Biochemist: The target is a 4Fe-4S ferredoxin iron-sulfur binding domain protein.

Target sequence: MWGVSISSRLKIINQARCIGCYSCMMACARTYYKTVSIKNSAIVIRTSGGIENAFVCIVCRACTDPPCAEVCPRNALSKRKGGGVALNKELCDGCEKCMSACIIGAIHMDGEQKAIVCRHCGVCTGFCPHEVLEMIKVEDAGKQNSAASS

Starting minibinder: SSEYLEEILSLFDELVRRLRGARERDRVDVIDEILTKVYSIFEEMVKEGVSPEEIKRMMRELAREAKEKYGNSPSLYHMFHNIYYIVFDYIFQN

Structure prediction before any mutation:
């Protein structure tokens, strides 16, 4: 489900707690691709190798000025109010320009060579056993008024 | 029941062996392959009429065996626990 805007986005709140169990990737893939294949996850877990090494969770940052949408020659990726992008898979031709444009490497291709981009739905936060992931409100309305009202 | 348990445990052993030397890219491929095979075993159990309660009992035994063998690795223990939990949830929650 791709809304015209978002009010909340997925954020990594405690990277050091990630244990590399891949539960978030499994949940993401199941939700949107109806499959157990974690290759279809918008969330990526990276590591330097081994079993007990540090893990890095990579999620779309819901950019307010998304380079992935800017470079898309098919306009398959469109900017959402509040940040991030929506994907029209019918327009995607699999050119991979959006992958190269993403500063943090948060975009991948599925098995049909269509882009995978996080929808910021928050389903994955319910499956992380160590609270690495959380949904936070986007900061588009000056909700940081605590600094202004102090 | 016992044969399904042994098969899944064998897949866990295979996963550990392949992850030891895996590069970053290969980790996803290895995990994806093993997850798919475990899913197929649960799917077969359901198809053959194994009850959800019986599957749940097997899952508890799998967790016990995995803890005994891989309990020194929180990463592996939680990975195995979450693999079969996610697969079980997928099968039974539609």
């Amino acid at each position: 489900m791709w809304g015209v805007s978002i009010s909340s986005r997925l954020k990594i709140i405690n990277q050091a707690r990630c244990i590399g169990c891949y539960s978030c990737m499994m949940a993401c893939a199941r939700t949107y691709y109806k499959t157990v294949s974690i290759k279809n996850s918008a969330i990526v877990i990276r590591t330097s190798g081994g079993i007990e090494n540090a893990f890095v969770c990579i999620v779309c940052r819901a950019c307010t000025d998304p380079p992935c949408a800017e470079v898309c020659p098919r306009n398959a990726l469109s900017k959402r109010k509040g940040g991030g992008v929506a994907l029209n898979k019918e327009l995607c031709d699999g050119c991979e320009k959006c992958m190269s444009a993403c500063i943090i490497g948060a975009i991948h291709m599925d098995g049909e060579q269509k882009a995978i981009v996080c929808r910021h739905c928050g389903v994955c936060t319910g499956f992380c056993p160590h609270e690495v992931l959380e949904m936070i409100k986007v900061e588009d309305a000056g909700k940081q008024n605590s600094a202004a009202s102090s | 029941s016992s044969e399904y348990l042994e098969e899944i445990l064998s897949l866990f052993d295979e996963l550990v062996r392949r992850l030891r030397g895996a590069r970053e890219r290969d980790r996803v491929d290895v995990i994806d392959e093993i997850l798919t095979k475990v899913y197929s075993i649960f799917e077969e159990m359901v198809k053959e009429g194994v009850s959800p309660e019986e599957i749940k009992r097997m899952m508890r035994e799998l967790a016990r065996e995995a803890k005994e063998k891989y309990g020194n690795s929180p990463s592996l223990y939680h990975m195995f626990h979450n693999i079969y939990y996610i697969v079980f949830d997928y099968i039974f929650q539609n």

Structural biologist: All structures and outcomes here are computed predictions, not experimental measurements.

Biochemist: Does the variant with H78Y and F88W bind less well than the starting design, our first baseline?

Structural biologist: No, it is predicted to bind about as well. Like the histidine, binder Tyr78 rests against target Ile19 and Cys21, and it also reaches Pro129. Neither ring at binder position 88 makes steady contact. The baseline stays.

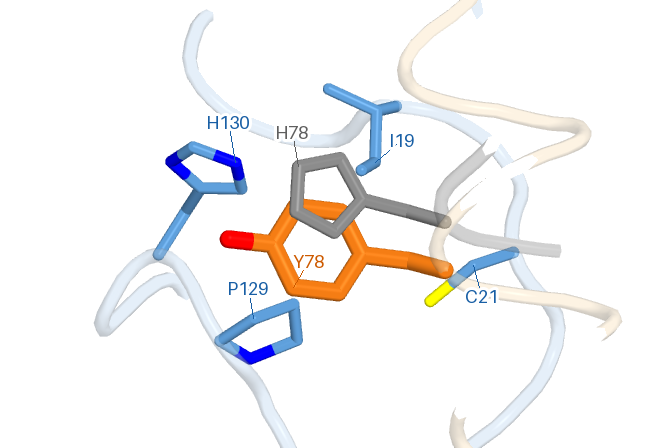
H78Y near target Ile19, Cys21, Pro129 and His130, with the old side chain gray, the new one orange and target residues blue. The close-ups each come from a single predicted structure, whose polar contacts are dashed; a bond that most other predictions lack is treated as absent in the text.

Biochemist: Are E24Y, D32M and L76Y bad news for binding?

Structural biologist: Yes, predicted binding suffers badly, and no reliable complex emerges. The edits remove binder Glu24's salt bridge to target Arg46 and binder Asp32's hydrogen bonds to target Ser37 and the Ile38 backbone. They also enlarge binder Leu76, which lies against target Ile51. Any of these could be responsible.

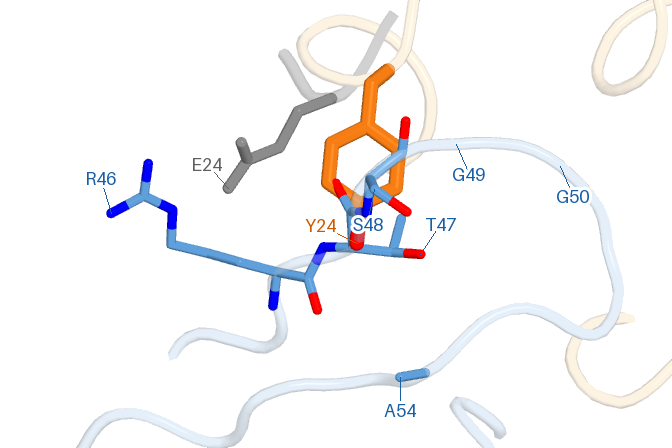
E24Y overlaid on the baseline pose, near target Arg46, Thr47, Ser48 and Gly49.

Biochemist: Do E24V, I86T and D89R sacrifice binding strength?

Structural biologist: No, predicted strength is preserved, and the baseline stands. Binder Val24 trades the Arg46 salt bridge for packing against target Thr47 and Ser48. Binder Thr86 keeps target Met26 but loses Phe127. Binder Arg89 picks up Phe127, though it puts a positive charge beside target Arg30, formerly a salt-bridge partner. Neither bridge seems essential.

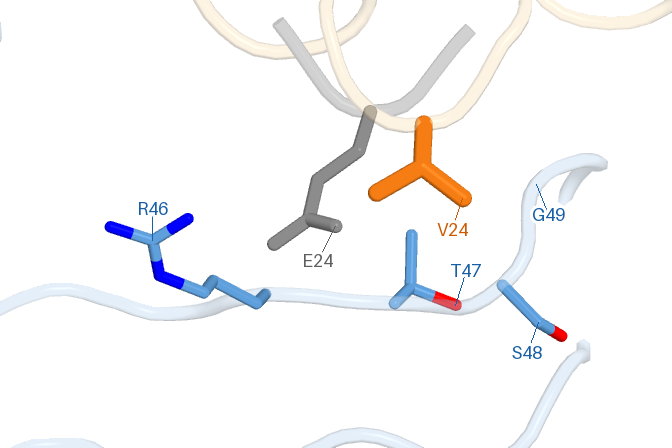
E24V beside target Arg46, Thr47, Ser48 and Gly49.

Biochemist: If the binder carried V28Y and P74E, would binding get stronger?

Structural biologist: Yes, it is expected to, and this becomes the baseline. Binder Val28 touches only target Ile38, whereas tyrosine also reaches Met25 and Lys39 and hydrogen-bonds to the Ile45 backbone. Binder Glu74 replaces a barely engaged proline, leaning on target Ile19 and hydrogen-bonding to His130. Both longer side chains add packing and a polar bond, so either could explain the gain.

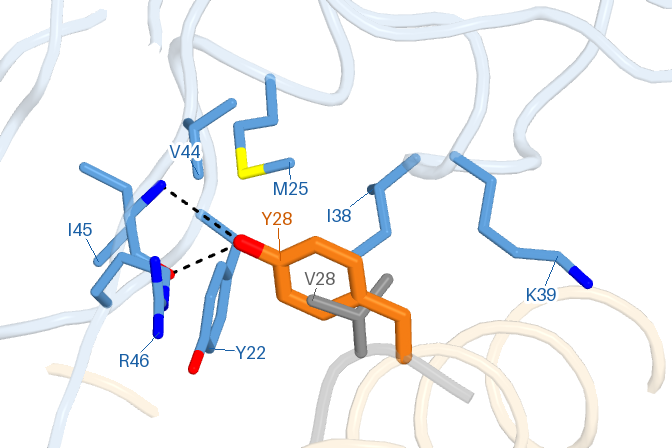
V28Y among target Met25, Ile38, Lys39 and Ile45.

Biochemist: Does the variant with M79R and F92Y bind less well than that baseline?

Structural biologist: Yes, less well in the prediction, so it is dropped. Binder Met79 lies against target Cys21, Tyr22 and Met26. Arginine gains hydrogen bonds to the target backbone at Gly20 and Ile51 but loses Met26, while binder Arg27 loses its bonds to target Tyr22 and Gly50. A charge may suit this largely nonpolar patch poorly. Binder position 92 makes no lasting contact either way.

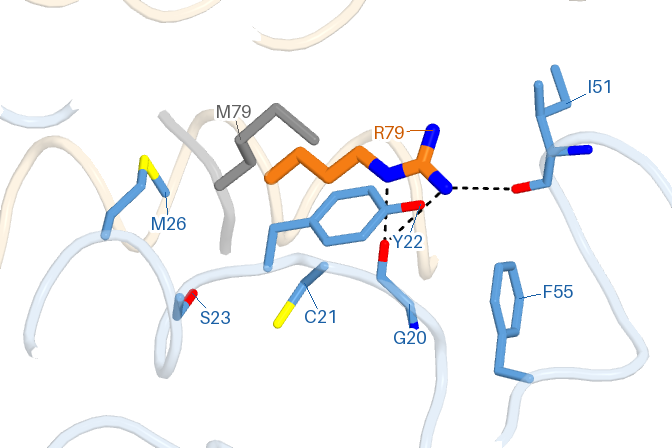
M79R near target Gly20, Cys21, Tyr22, Met26 and Ile51.

Biochemist: Frankly, are L35G, H78Y and Y90N bad news?

Structural biologist: No, good news: predicted binding rises, and all three carry forward. Binder Tyr78 adds target Ile19 to the histidine's contacts with Cys21 and Pro129. Binder Asn90 hydrogen-bonds to target Arg30, where the baseline's tyrosine has no steady partner. Binder Gly35 gives up leucine's contact with target Met26. H78Y was neutral alongside F88W, so I can't credit it alone.

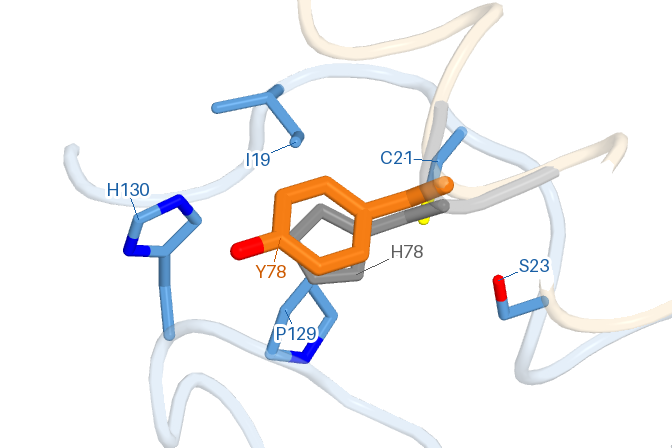
H78Y beside target Ile19, Cys21 and Pro129.

Biochemist: Do I31M, D32N, Y39W and I86V sacrifice strength?

Structural biologist: Yes, predicted strength collapses, leaving no trustworthy pose. In the baseline, binder Ile31 nestles against target Tyr22 and Ile38, and binder Tyr39 and Ile86 both touch target Val36. Binder Asp32 is replaced again too. Asparagine has a similar shape but lacks the charge and may accept hydrogen bonds less well, though four edits prevent a firm diagnosis.

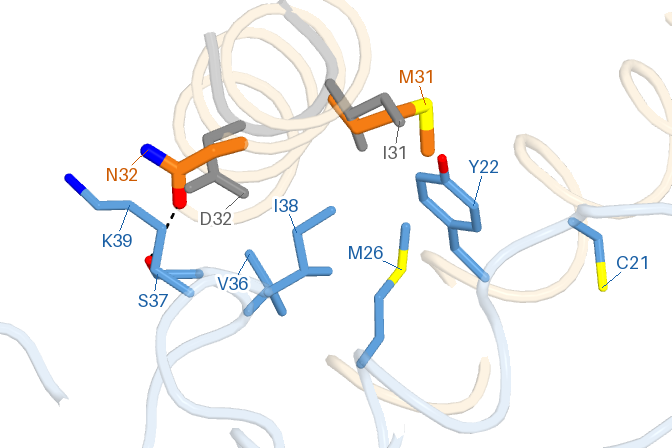
D32N and I31M near target Tyr22, Ser37, Ile38 and Lys39.

Biochemist: With D89M alone, would binding get stronger?

Structural biologist: Yes, the prediction is stronger, giving a new baseline. Binder Asp89 forms a salt bridge with target Arg30. Methionine gives that up but still lies along Arg30 and also reaches target Phe127. Covering nonpolar surface is probably worth more here than an exposed charge pair competing with water.

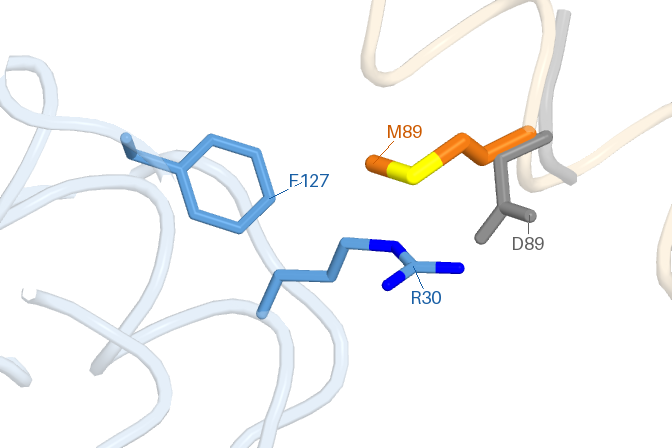
D89M beside target Arg30 and Phe127.

Biochemist: Does the Y39L variant bind less well than the baseline?

Structural biologist: Yes, it is predicted to bind far less well, so tyrosine stays. Binder Leu39 still touches target Val36, so the local contacts don't explain the drop. Elsewhere, binder Met89 loses target Phe127 and binder Asn90 loses its bond to target Arg30, suggesting an indirect effect.

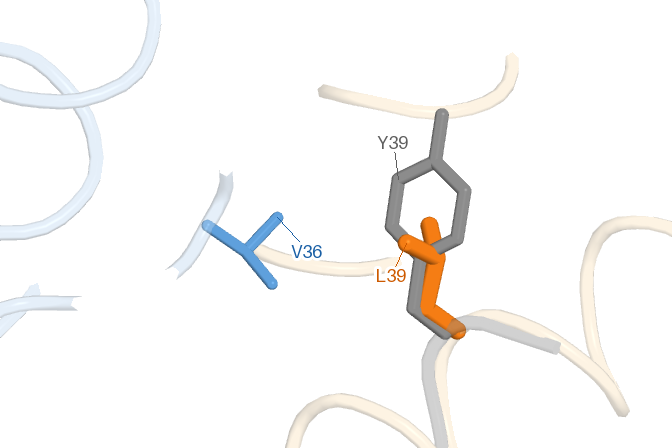
Y39L next to target Val36.

Biochemist: Are L19F, E24P and I34A bad news?

Structural biologist: Yes, modelled binding suffers, and they are set aside. Binder Phe19 keeps target Ile51 and adds Tyr22, but loses a backbone hydrogen bond with Gly50. Binder Pro24 sits against target Thr47 and Ser48, without glutamate's bonds to Arg46 and Thr47. Binder position 34 has no steady contact. Binder Arg27 also loses its bond to target Tyr22, so the cost may lie in several lost polar contacts.

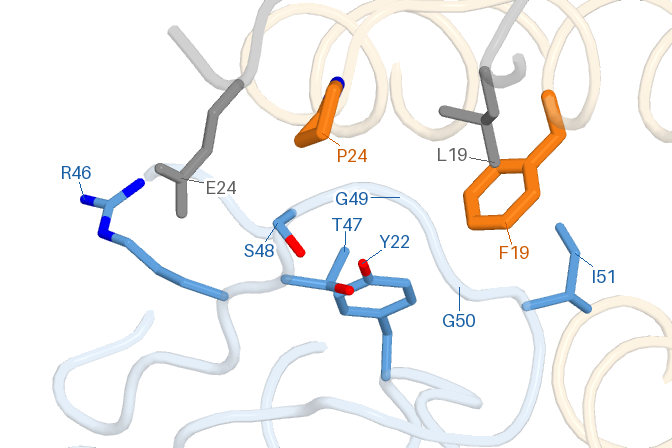
E24P and L19F near target Tyr22, Arg46, Thr47, Ser48 and Ile51.

Biochemist: Do V16L and D32I sacrifice strength?

Structural biologist: Yes, heavily in the prediction, with no credible complex. V16L enlarges a side chain touching target Ile51. Binder Ile32 cannot make aspartate's side-chain hydrogen bonds at target Ser37 and Ile38. Every replacement of binder Asp32 has come with a lost pose, which suggests an anchor, although it is never edited alone.

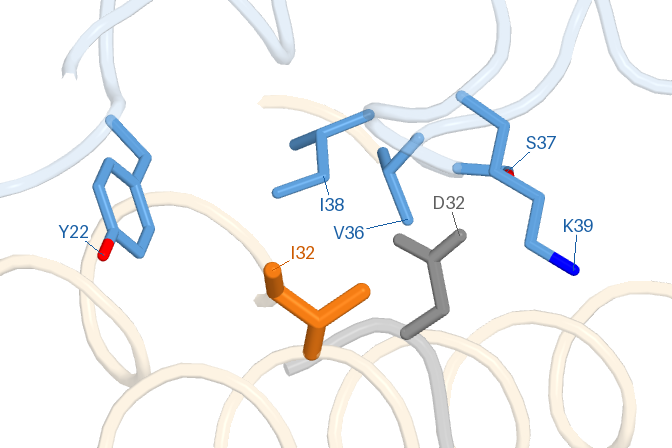
D32I near target Ser37, Ile38 and Lys39.

Biochemist: If the binder carried V16A, E24P, R27I and T36Y, would binding strengthen?

Structural biologist: Yes, it is predicted to, and all four enter the baseline. Binder Tyr36 engages the target where threonine doesn't, hydrogen-bonding to Thr35 and covering Val36 and Ser37. Binder Ile27 swaps arginine's hydrogen bonds for nonpolar contact with target Tyr22. Binder Pro24 rests on target Thr47 and Gly49, while binder Ala16 lets go of target Ile51. Binder Ser75 also gains bonds to the target backbone at Ile19 and Gly20. E24P appears in both a weaker and a stronger design, so its companions seem to matter.

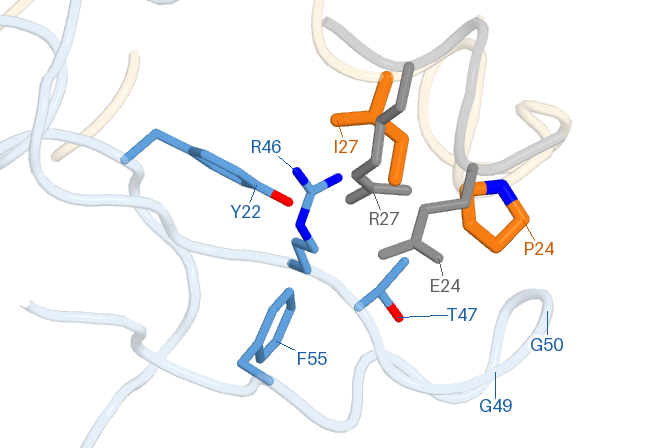
R27I and E24P near target Tyr22, Thr47 and Gly49.

Biochemist: Does the variant with Y36F, Y78F, I86A and N94Q bind less well?

Structural biologist: Yes, computed binding is weaker, so the baseline holds. Both binder phenylalanines keep the tyrosines' packing, but Phe36 loses the hydrogen bond to target Thr35. Binder Ala86 is too short to replace isoleucine against target Met26, Arg30 and Phe127, a plausible cost. Binder position 94 has little contact to lose.

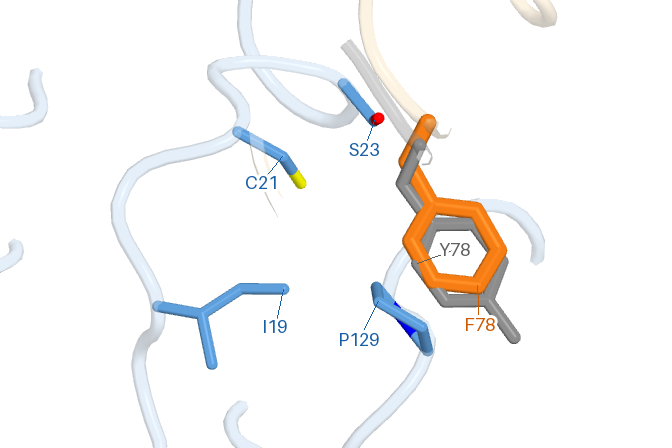
Y78F beside target Ile19, Cys21 and Pro129.

Biochemist: Are D29K, S75A and N82Y bad news?

Structural biologist: Yes, predicted binding falls sharply. Binder Lys29 loses aspartate's salt bridge to target Lys39, and binder Ala75 loses serine's bonds to the target backbone at Ile19 and Gly20. Binder Tyr82 reaches target Phe127 but forfeits asparagine's hydrogen bond to Ser23. The extra packing apparently can't repay those losses.

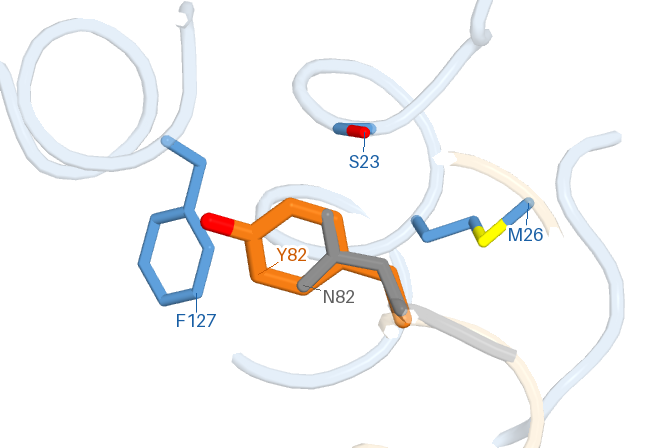
N82Y near target Ser23, Met26 and Phe127.

Biochemist: Do E7R, Y39L and K47R sacrifice strength?

Structural biologist: No, predicted strength holds, and the baseline is unchanged. Binder positions 7 and 47 have no steady target contact. Binder Tyr39 now only grazes target Val36, and leucine loses even that. Perhaps Y39L is tolerated this time because binder Tyr36 covers Val36.

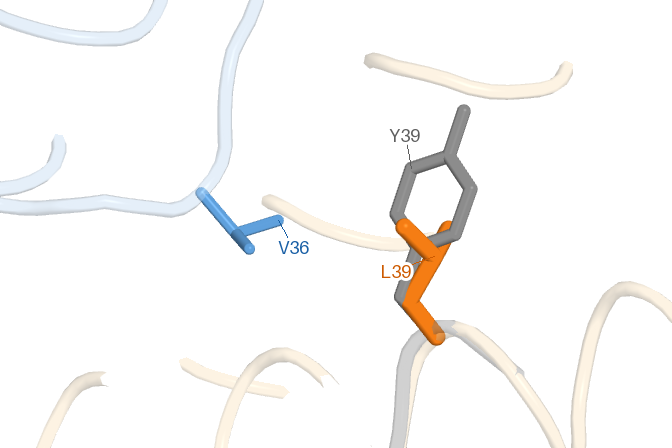
Y39L and target Val36.

Biochemist: Would Y39L with M58I make binding stronger?

Structural biologist: No, it is expected to stay about the same, so neither is kept. Binder position 58 has no steady contact before or after, and binder Leu39 again gives up only a marginal touch. An edit's cost seems to depend on the surrounding design.

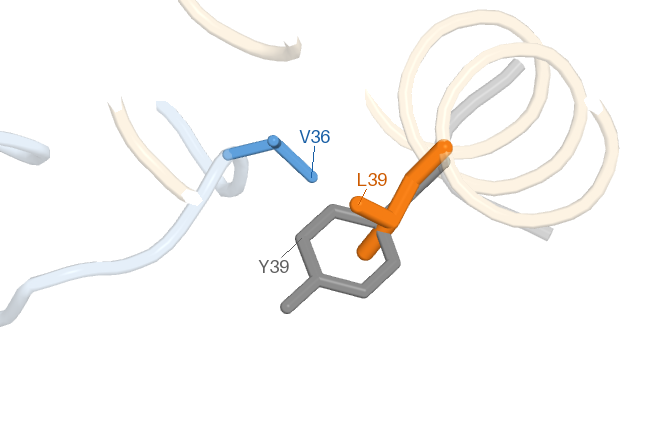
Y39L shown with target Val36.

Biochemist: Does the variant with G21R, G35A, Y36F and I83M bind less well?

Structural biologist: No, just as well by prediction, and the baseline remains. On the binder, Ala35 makes firmer contact than glycine with target Val36, Met83 touches target Met26 as isoleucine does, and Arg21 finds no partner. Binder Phe36 loses the bond to target Thr35 but keeps its packing, while binder Asn90 gains a bond to that threonine's backbone. The ring may matter more than its hydroxyl.

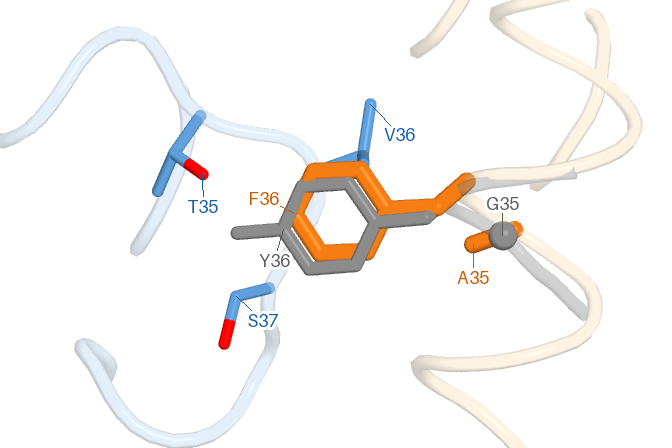
Y36F and G35A beside target Thr35, Val36 and Ser37.

Biochemist: Are P24N, D29Q and V87L bad news?

Structural biologist: Yes, predicted binding suffers greatly. Binder Asn24 gains a hydrogen bond to the target's Thr47 backbone, and binder Leu87 meets target Val36 more fully than valine. But binder Gln29 loses the salt bridge to target Lys39, and binder Tyr36 loses its bond to target Thr35. Both designs replacing Asp29 fare badly, implicating its charge without isolating it.

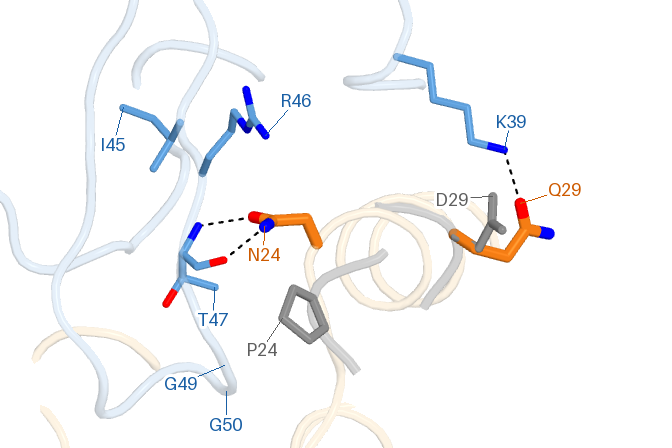
P24N and D29Q near target Lys39, Arg46 and Thr47.

Biochemist: Which design is best overall?

Structural biologist: The standing baseline, with V16A, E24P, R27I, V28Y, L35G, T36Y, P74E, H78Y, D89M and Y90N. It has a confidently modelled interface and is predicted to bind far better than the starting design.

Final sequence: SSEYLEEILSLFDELARRLRGARPRDIYDVIDEIGYKVYSIFEEMVKEGVSPEEIKRMMRELAREAKEKYGNSESLYYMFHNIYYIVFMNIFQN

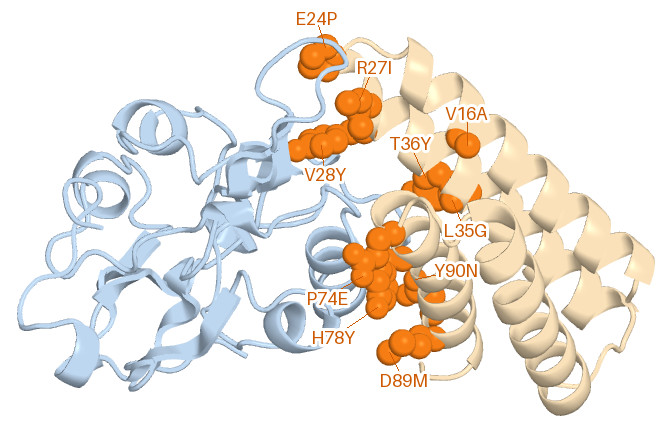
The final complex, with the target pale blue, the binder pale orange and side chains that differ from the start as orange spheres.

Biochemist: What does this target want from a binder?

Structural biologist: The predictions favor nonpolar packing around a few polar anchors on two binder helices, though most evidence comes from combined edits. On the second helix, they favor Asp29 facing target Lys39 and Asp32 bonding to target Ser37 and Ile38. Around these go nonpolar side chains at 27 and 31 against target Tyr22, tyrosine at 28 reaching target Met25 and Ile45, and an aromatic ring at 36 over target Val36.

On the fourth helix, they favor Glu74, Ser75 and Asn82 for hydrogen bonds to target His130, the Ile19 and Gly20 backbone, and Ser23, respectively. Binder Tyr78 covers target Cys21 and Pro129, and nonpolar side chains at 79, 83, 86 and 89 spread across target Cys21, Met26, Arg30 and Phe127.

They argue against replacing either aspartate, putting arginine at 79, shrinking 86 to alanine, or giving up the hydrogen bonds at 75 and 82. Salt bridges to target Arg30 and Arg46 appear expendable, and edits away from the interface show no sign of helping.